# Reading the interface between an antibody and a DUF2283 protein

The target is a DUF2283 domain-containing protein from an unclassified Pseudonocardia, possibly just one domain of it. The binding site lies mostly on its strands, with contributions from a helix and nearby loops.

Target sequence: MSVTLELDTSGDVAYLRFERLSADDARRVRTALVEDRQGVMYGALDFENEGKGRMVGLEILNASKRLPGRWLSEGENGE

The binder is an antibody Fv, which starts as: VH: QVQLLESGAVLARPGTSVKISCKASGFTLTSHDMHWVKQRPGQGLEWIGGNMPRLGVEMYDPKFQGRVTITADTSTSTVFMELSSLRSEDTAVYYCARQENYNFDYWGQGTLVTVSS VL: DIQMTQSPSSLSASVGDRVTITCKASQDILKVLSWYQQKPEKAPKSLIYYANKLADGVPSRFSGSGSGTDYTLTISSLQPEDFATYYCLQAGNAIHTFGGGTKVEIK

Modelled complex:
């Protein structure tokens, strides 16, 4: 089992997925915005709306600025 | 630049099925959730469902569950919606929309489906 | 599933008026709400996303606010080109829901 990272270079957005869901489980997913105190948007967290609130995935805005350079072009393979 | 081009208008008989398409250009289809929205003449917008690669699922409003199938063909960069068992209240314009930042930022031009008895 | 109640269903206002439109969700949607403008026989156009972020190219007279279950679209000084129908959309869960719409007529 692995974490996957998908990059959209045209929109400069990345999505980090922790697990795939069935349609039934996806109906329970909620989304929370990730902002600083000034309202600057960093991304959004998708989480399961039951029990422990487990993280499903994370949308990362401005991926080229916010991810380590080794994740974007070369270096380490992260899954 | 992002464009969504929908297939042409359809005239259908009750009880049959229709499959309409939305060809995407200017972005990678698998990086975005893609949605279908219904609008009956003179009425409001109604969310039908979406192809959601970020969650790895297709989701549907319960009103349409069982009659609608949304699929994507990444090789042609096209999203489809098939609606079965057509009836008169399915006469509507059907829009496809791209989602980014949980916002429908680009929309197709709309496909008119007319169901005549 | 989340219900959205949008009000009013229609309103008439004069050029220069301040117009407010509200959407109420049946449960907390964590500001994952967007607003759209639609003119007759046209596809909708994005105005506001994340409750209060202005979409590109949208005039600054449009603004959004709210949190939890209560959200508002405001047009600070209504212009003739703002004659349209407005819709909110919640995307706080995988099943998305539009509000019923508000038709704004310029008198």
């Amino acid at each position: 089992m692995s974490v996957t990272l998908e990059l959209d270079t045209s929109g400069d957005v990345a999505y980090l997925r922790f697990e795939r869901l069935s349609a039934d489980d996806a109906r329970r997913v909620r989304t929370a915005l990730v902002e600083d105190r000034q309202g600057v948007m960093y991304g959004a967290l998708d989480f399961e709306n039951e029990g422990k609130g487990r993280m499903v995935g994370l949308e990362i805005l401005n991926a080229s600025k916010r991810l380590p350079g080794r994740w974007l072009s070369e270096g380490e393979n992260g899954e | 630049q992002v464009q969504l081009l929908e297939s042409g208008a359809v005239l259908a008989r009750p009880g049959t099925s229709v499959k309409i398409s939305c060809k995407a250009s200017g972005f990678t289809l698998t990086s975005h959730d893609m949605h279908w929205v219904k609008q009956r003449p003179g009425q409001g917008l109604e969310w039908i469902g979406g192809n959601m690669p970020r969650l790895g699922v297709e989701m549907y409003d319960p009103k349409f569950q069982g009659r609608v199938t949304i699929t994507a063909d990444t090789s042609t960069s096209t999203v489809f919606m098939e609606l079965s068992s057509l009836r008169s209240e399915d006469t509507a314009v059907y829009y496809c929309a791209r989602q980014e930042n949980y916002n429908f930022d680009y929309w197709g031009q709309g496909t008119l489906v007319t169901v005549s008895s | 599933d989340i219900q959205m109640t949008q009000s009013p269903s229609s309103l008439s206002a004069s050029v220069g008026d301040r117009v407010t439109i509200t959407c109420k969700a049946s449960q907390d949607i964590l500001k994952v709400l967007s607003w759209y403008q639609q003119k007759p026989e046209k596809a909708p156009k994005s105005l506001i996303y994340y409750a209060n972020k202005l979409a590109d190219g949208v005039p600054s007279r449009f603004s959004g606010s709210g949190s939890g279950t209560d959200y508002t679209l405001t047009i600070s000084s209504l212009q003739p080109e703002d004659f349209a129908t407005y819709y909110c959309l919640q995307a706080g869960n995988a099943i998305h829901t539009f509000g019923g719409g508000t038709k704004v007529e310029i008198k």

Residues are numbered sequentially along each chain, not by an antibody scheme. All structures and binding effects here are computed, and none is measured. Each variant is built on and compared with the incumbent, the best design so far.

## CDR-H2 and the CDR-L3 edge

Q: Does heavy-chain L55→F make a tighter or a looser binder?

A: Neither; predicted affinity matches the starting design. In CDR-H2, leucine only grazes the target, while phenylalanine packs against target L21, A26, V29, D46 and V56. Contacts lost at heavy-chain V57 and light-chain G92 may offset that gain.

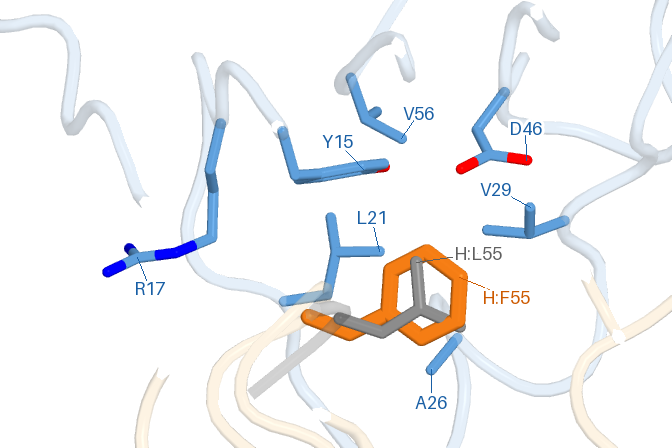
Heavy-chain L55→F, old side chain gray and new orange, with target residues including L21, A26, V29 and D46 in blue. Throughout, dashed lines are the polar contacts of just the one model drawn; the text follows the consensus of the predictions, so the two can differ.

Q: Would heavy-chain S31→K / light-chain I29→Y / light-chain A94→Y hurt binding?

A: Yes, it is predicted to hurt. Heavy-chain S31 in CDR-H1 hydrogen-bonds to target D8, and the other two, in CDR-L1 and CDR-L3, just brush the target. Three larger side chains could cause crowding, but the variant has no reliable modelled pose, so the cause stays open.

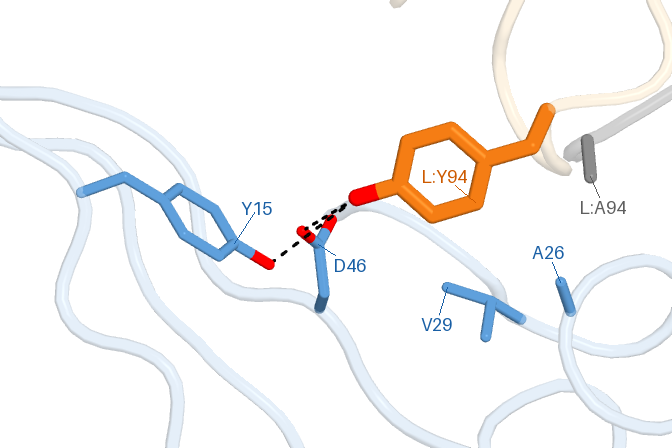
Light-chain A94→Y with target Y15, A26, V29 and D46.

Q: What's the call on light-chain G92→S: keep, cut or indifferent?

A: Indifferent; computed binding is flat. This CDR-L3 position hydrogen-bonds to target R30 and T31 through its backbone, which serine does just as glycine does.

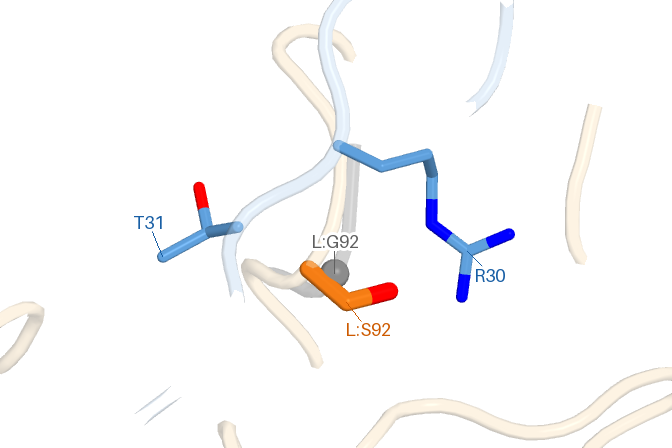
Light-chain G92→S with target R30 and T31.

Q: Is the light-chain N93→A variant tighter or looser?

A: Tighter, by prediction, and it becomes the incumbent. The CDR-L3 asparagine skims target R27, V29 and R30, whereas alanine settles against R30, perhaps because a small nonpolar group fits more easily. Heavy-chain Y102 also moves its hydrogen bond from target D46 to E59.

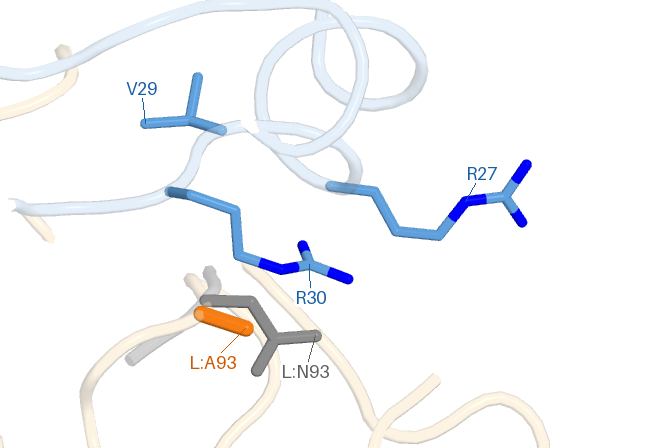
Light-chain N93→A with target R27, V29 and R30.

## The surface around target A32 and L33

Q: Would light-chain L30→Y weaken the grip?

A: No, it should help, according to the model, and it is carried forward. Leucine in CDR-L1 rests on target A32 alone. Tyrosine spans T31, A32 and F47, suggesting that a broad ring suits this largely nonpolar patch.

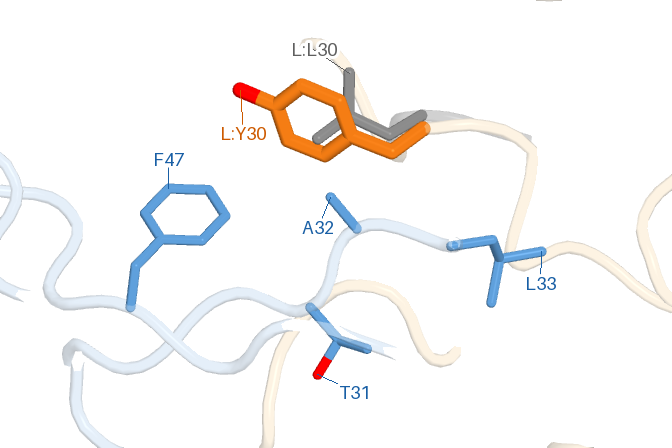
Light-chain L30→Y with target T31, A32, L33 and F47.

Q: Keep, cut or indifferent on light-chain Y30→E?

A: Cut; predicted binding worsens. Glutamate gives up the ring's packing and makes only glancing contact with target T31 and L33. Its charge finds no partner, which fits a preference for nonpolar surface here.

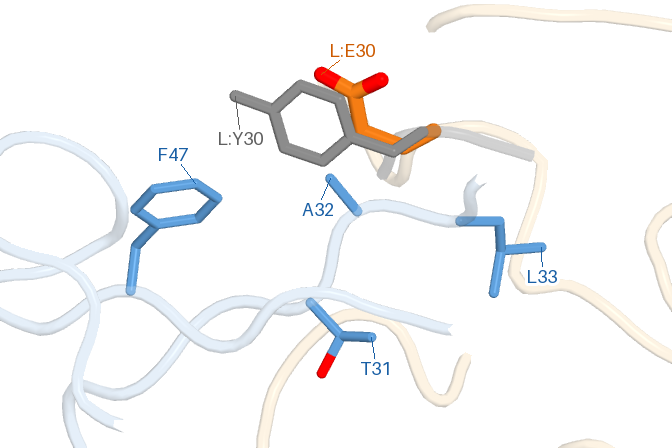
Light-chain Y30→E with target T31, A32, L33 and F47.

Q: Does light-chain Y50→F tighten or loosen binding?

A: It is predicted to tighten it, giving a new incumbent. The CDR-L2 ring keeps target L33 and M41 and adds L61. All three are hydrophobic, so shedding the hydroxyl plausibly improves the match. Light-chain Y30 also gains a backbone hydrogen bond to target L33.

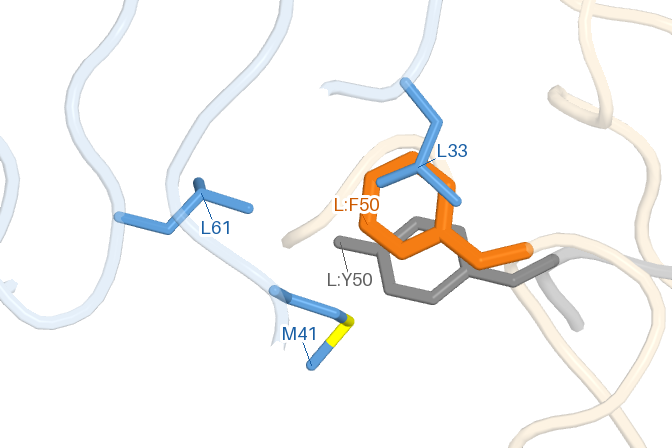
Light-chain Y50→F with target L33, M41 and L61.

## The heavy-chain loops and target D46 and E59

Q: Would heavy-chain L29→I / L55→F / Y102→F hurt?

A: Yes, the predicted loss is large. Heavy-chain position 29 in CDR-H1 makes no lasting target contact either way, and F55, neutral alone earlier, packs on target A26, V29 and D46. In CDR-H3, F102 retains its packing but cannot hydrogen-bond to target E59. That missing hydroxyl is a suspect, though no variant isolates it.

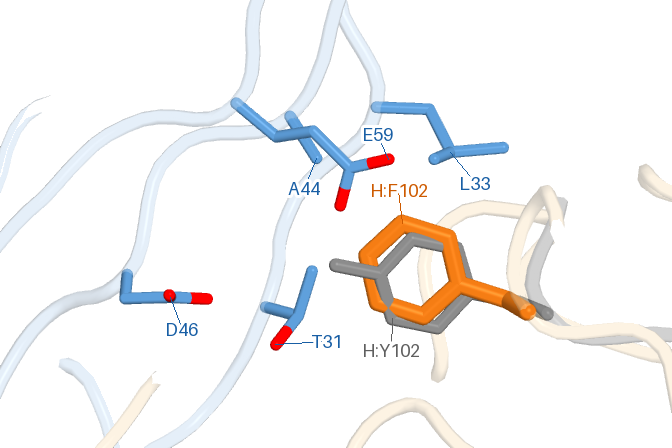
Heavy-chain Y102→F with target T31, L33, A44, D46 and E59.

Q: What's the call on heavy-chain R54→K?

A: Cut; modelled binding gets worse. The CDR-H2 arginine packs on target Y15 and forms a salt bridge with D46. Lysine pairs with target E59 instead and leaves Y15. The charge is unchanged, so arginine's flat guanidinium group may be what matters.

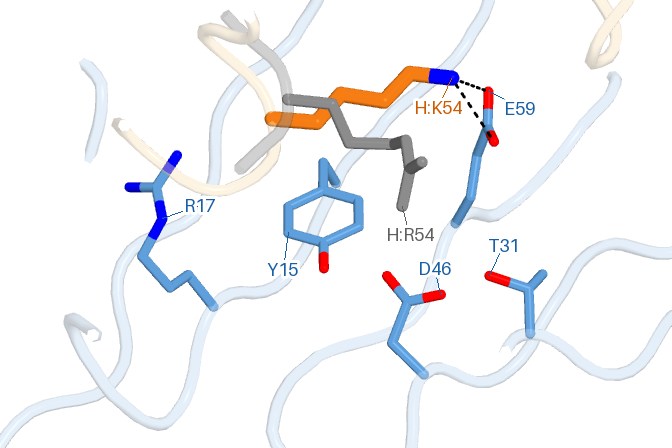
Heavy-chain R54→K with target Y15, R17, D46 and E59.

## From the target's R30–E35 stretch across to R17

Q: On this incumbent, is light-chain G92→S tighter or looser?

A: Neither; computed affinity holds level. Serine keeps the backbone bond to target T31 and adds hydrogen bonds to R30 and T31. Packing slips elsewhere, including at light-chain Y30, perhaps cancelling the benefit.

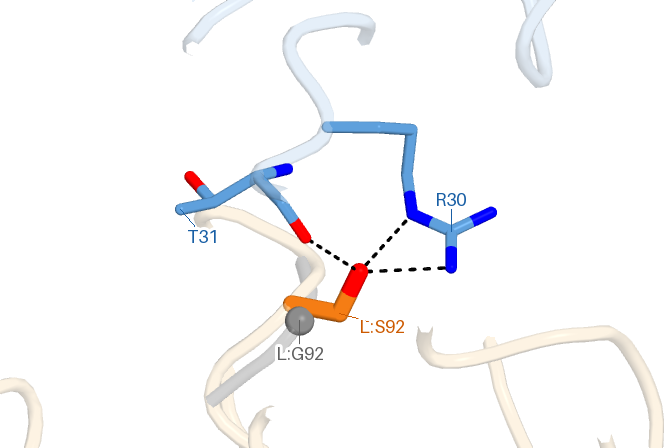
Light-chain G92→S with target R30 and T31.

Q: Would light-chain K31→I hurt binding?

A: Yes, it is predicted to hurt badly. The CDR-L1 lysine lies against target L33 and forms a salt bridge with E35. Isoleucine packs on L33 and M41 but cannot pair with the acid, and neighboring light-chain Y30 loses several contacts. Hydrophobic packing appears a poor substitute for this charge.

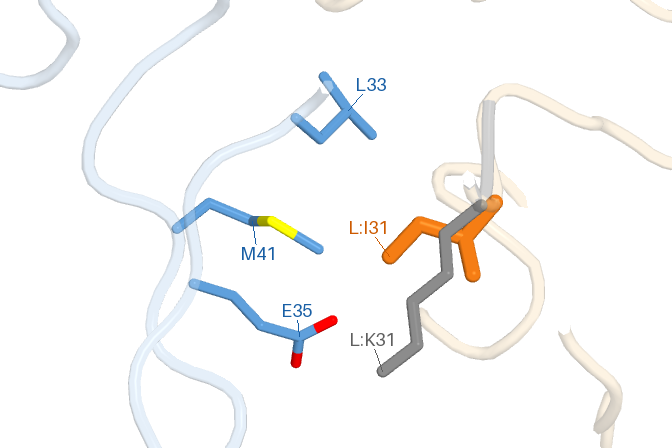
Light-chain K31→I with target L33, E35 and M41.

Q: Keep, cut or indifferent on heavy-chain P53→L?

A: Cut; predicted binding declines. Both residues only graze target R17, so local contacts don't explain it. Proline may hold CDR-H2 in shape, and light-chain Y30 again loses contacts.

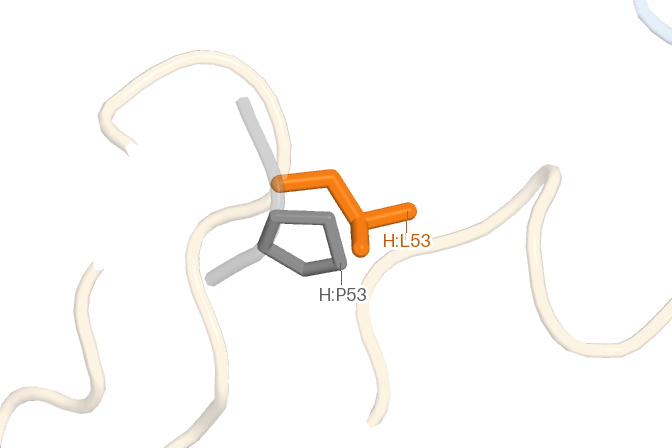
Close-up of heavy-chain P53→L, with no target residue near enough to draw.

Q: Does light-chain V32→S make a tighter or a looser binder?

A: Looser, the model predicts. Valine in CDR-L1 packs against target T31 and A32, while serine offers a hydrogen bond to the T31 backbone instead. That bond apparently does not repay the lost nonpolar contact.

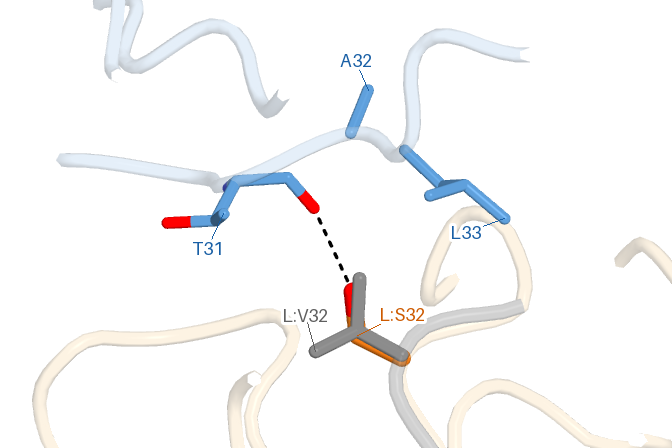
Light-chain V32→S with target T31, A32 and L33.

## CDR-H3 and the light-chain loops

Q: Would heavy-chain N101→H / light-chain I29→V / light-chain N52→K hurt?

A: No, binding is expected to improve, and all three enter the incumbent. In CDR-H3, asparagine merely brushes target L61, whereas histidine packs on V13 and L61 and hydrogen-bonds to E59. Light-chain position 52 in CDR-L2 goes from no stable contact to a salt bridge with target E35 and packing on M41. Light-chain position 29 grazes target T31 either way. The histidine and lysine are plausible contributors, but their effects cannot be separated.

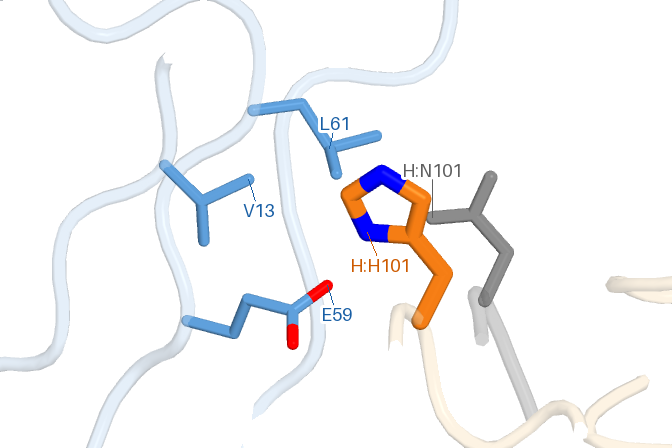
Heavy-chain N101→H with target V13, E59 and L61.

Q: What's the call on light-chain F50→Y / G92→L / A93→L?

A: Cut; predicted binding falls sharply. The variant restores the hydroxyl beside target L33, M41 and L61, and adds bulk where CDR-L3 meets target R30 and T31. Either could be costly, but no dependable pose emerges to show what happens.

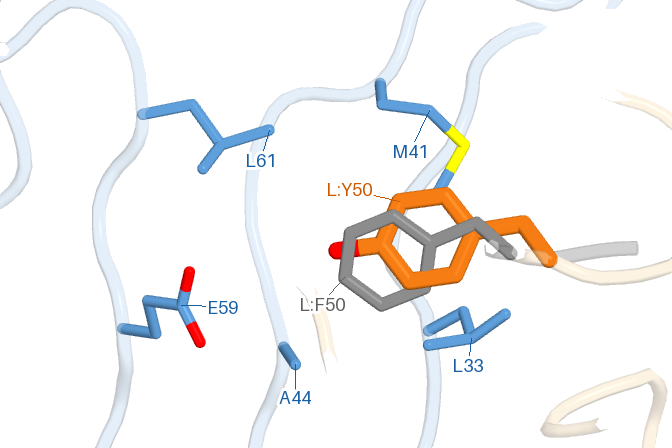
Light-chain F50→Y with target L33, M41, A44, E59 and L61.

Q: With the incumbent changed, is light-chain G92→S tighter or looser?

A: Neither; predicted affinity again matches. Serine adds hydrogen bonds to target R30 and T31, while light-chain A93 loses its packing on R30. Glycine stays.

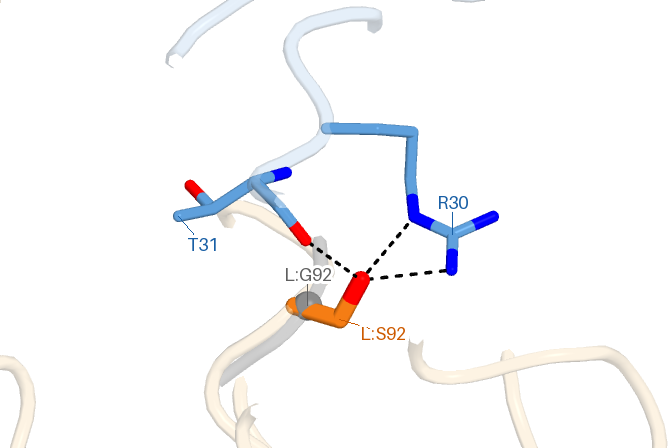
Light-chain G92→S with target R30 and T31.

Q: Would light-chain Q27→G hurt?

A: No, the model suggests no real effect, and the incumbent stands. Glycine removes a CDR-L1 hydrogen bond to target R30, so that bond probably contributes little.

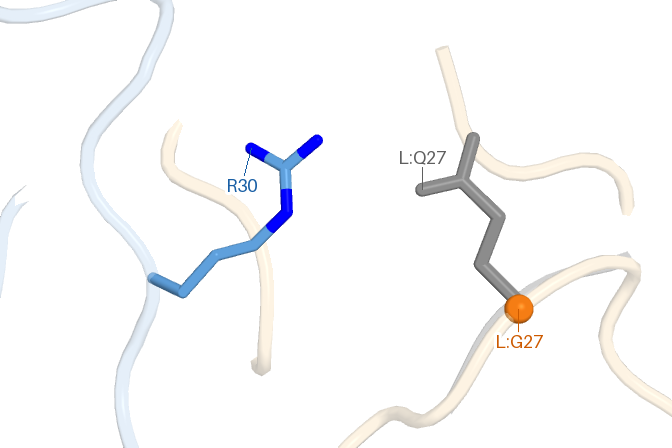
Light-chain Q27→G with target R30.

## What this target wants

The best design carries heavy-chain N101→H and light-chain I29→V / L30→Y / Y50→F / N52→K / N93→A. It is predicted to bind far better than the start, with moderate confidence in the modelled interface.

Final sequence: VH: QVQLLESGAVLARPGTSVKISCKASGFTLTSHDMHWVKQRPGQGLEWIGGNMPRLGVEMYDPKFQGRVTITADTSTSTVFMELSSLRSEDTAVYYCARQEHYNFDYWGQGTLVTVSS VL: DIQMTQSPSSLSASVGDRVTITCKASQDVYKVLSWYQQKPEKAPKSLIYFAKKLADGVPSRFSGSGSGTDYTLTISSLQPEDFATYYCLQAGAAIHTFGGGTKVEIK

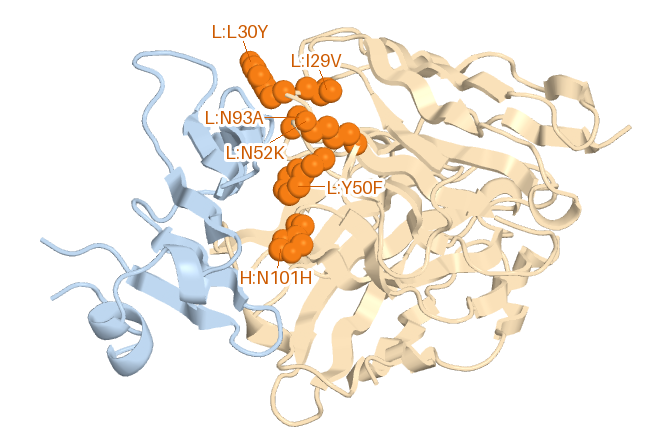
The final complex, target pale blue and binder pale orange, with side chains that differ from the start as orange spheres.

On the light chain, the predictions favor an aromatic ring at 30 over target A32 and F47, phenylalanine at 50 against target L33, M41 and L61, and nonpolar valine at 32. They favor lysine at 31 for target E35, and small residues along the target's R30–T31 edge: alanine at 93 and glycine or serine at 92.

On the heavy chain, they favor keeping P53 and R54 and, less certainly, Y102 with its hydroxyl near target D46 and E59. Heavy-chain H101 and light-chain K52 suit their surroundings but are supported only as part of a combination.

The predictions argue against an acid at light-chain 30, serine at light-chain 32, losing the charge at light-chain 31, and, tentatively, bulky additions to CDR-L3. Extra hydrogen bonds to target R30 bring no computed gain. The favored binder covers the hydrophobic patches and places positive charges beside the target's acids.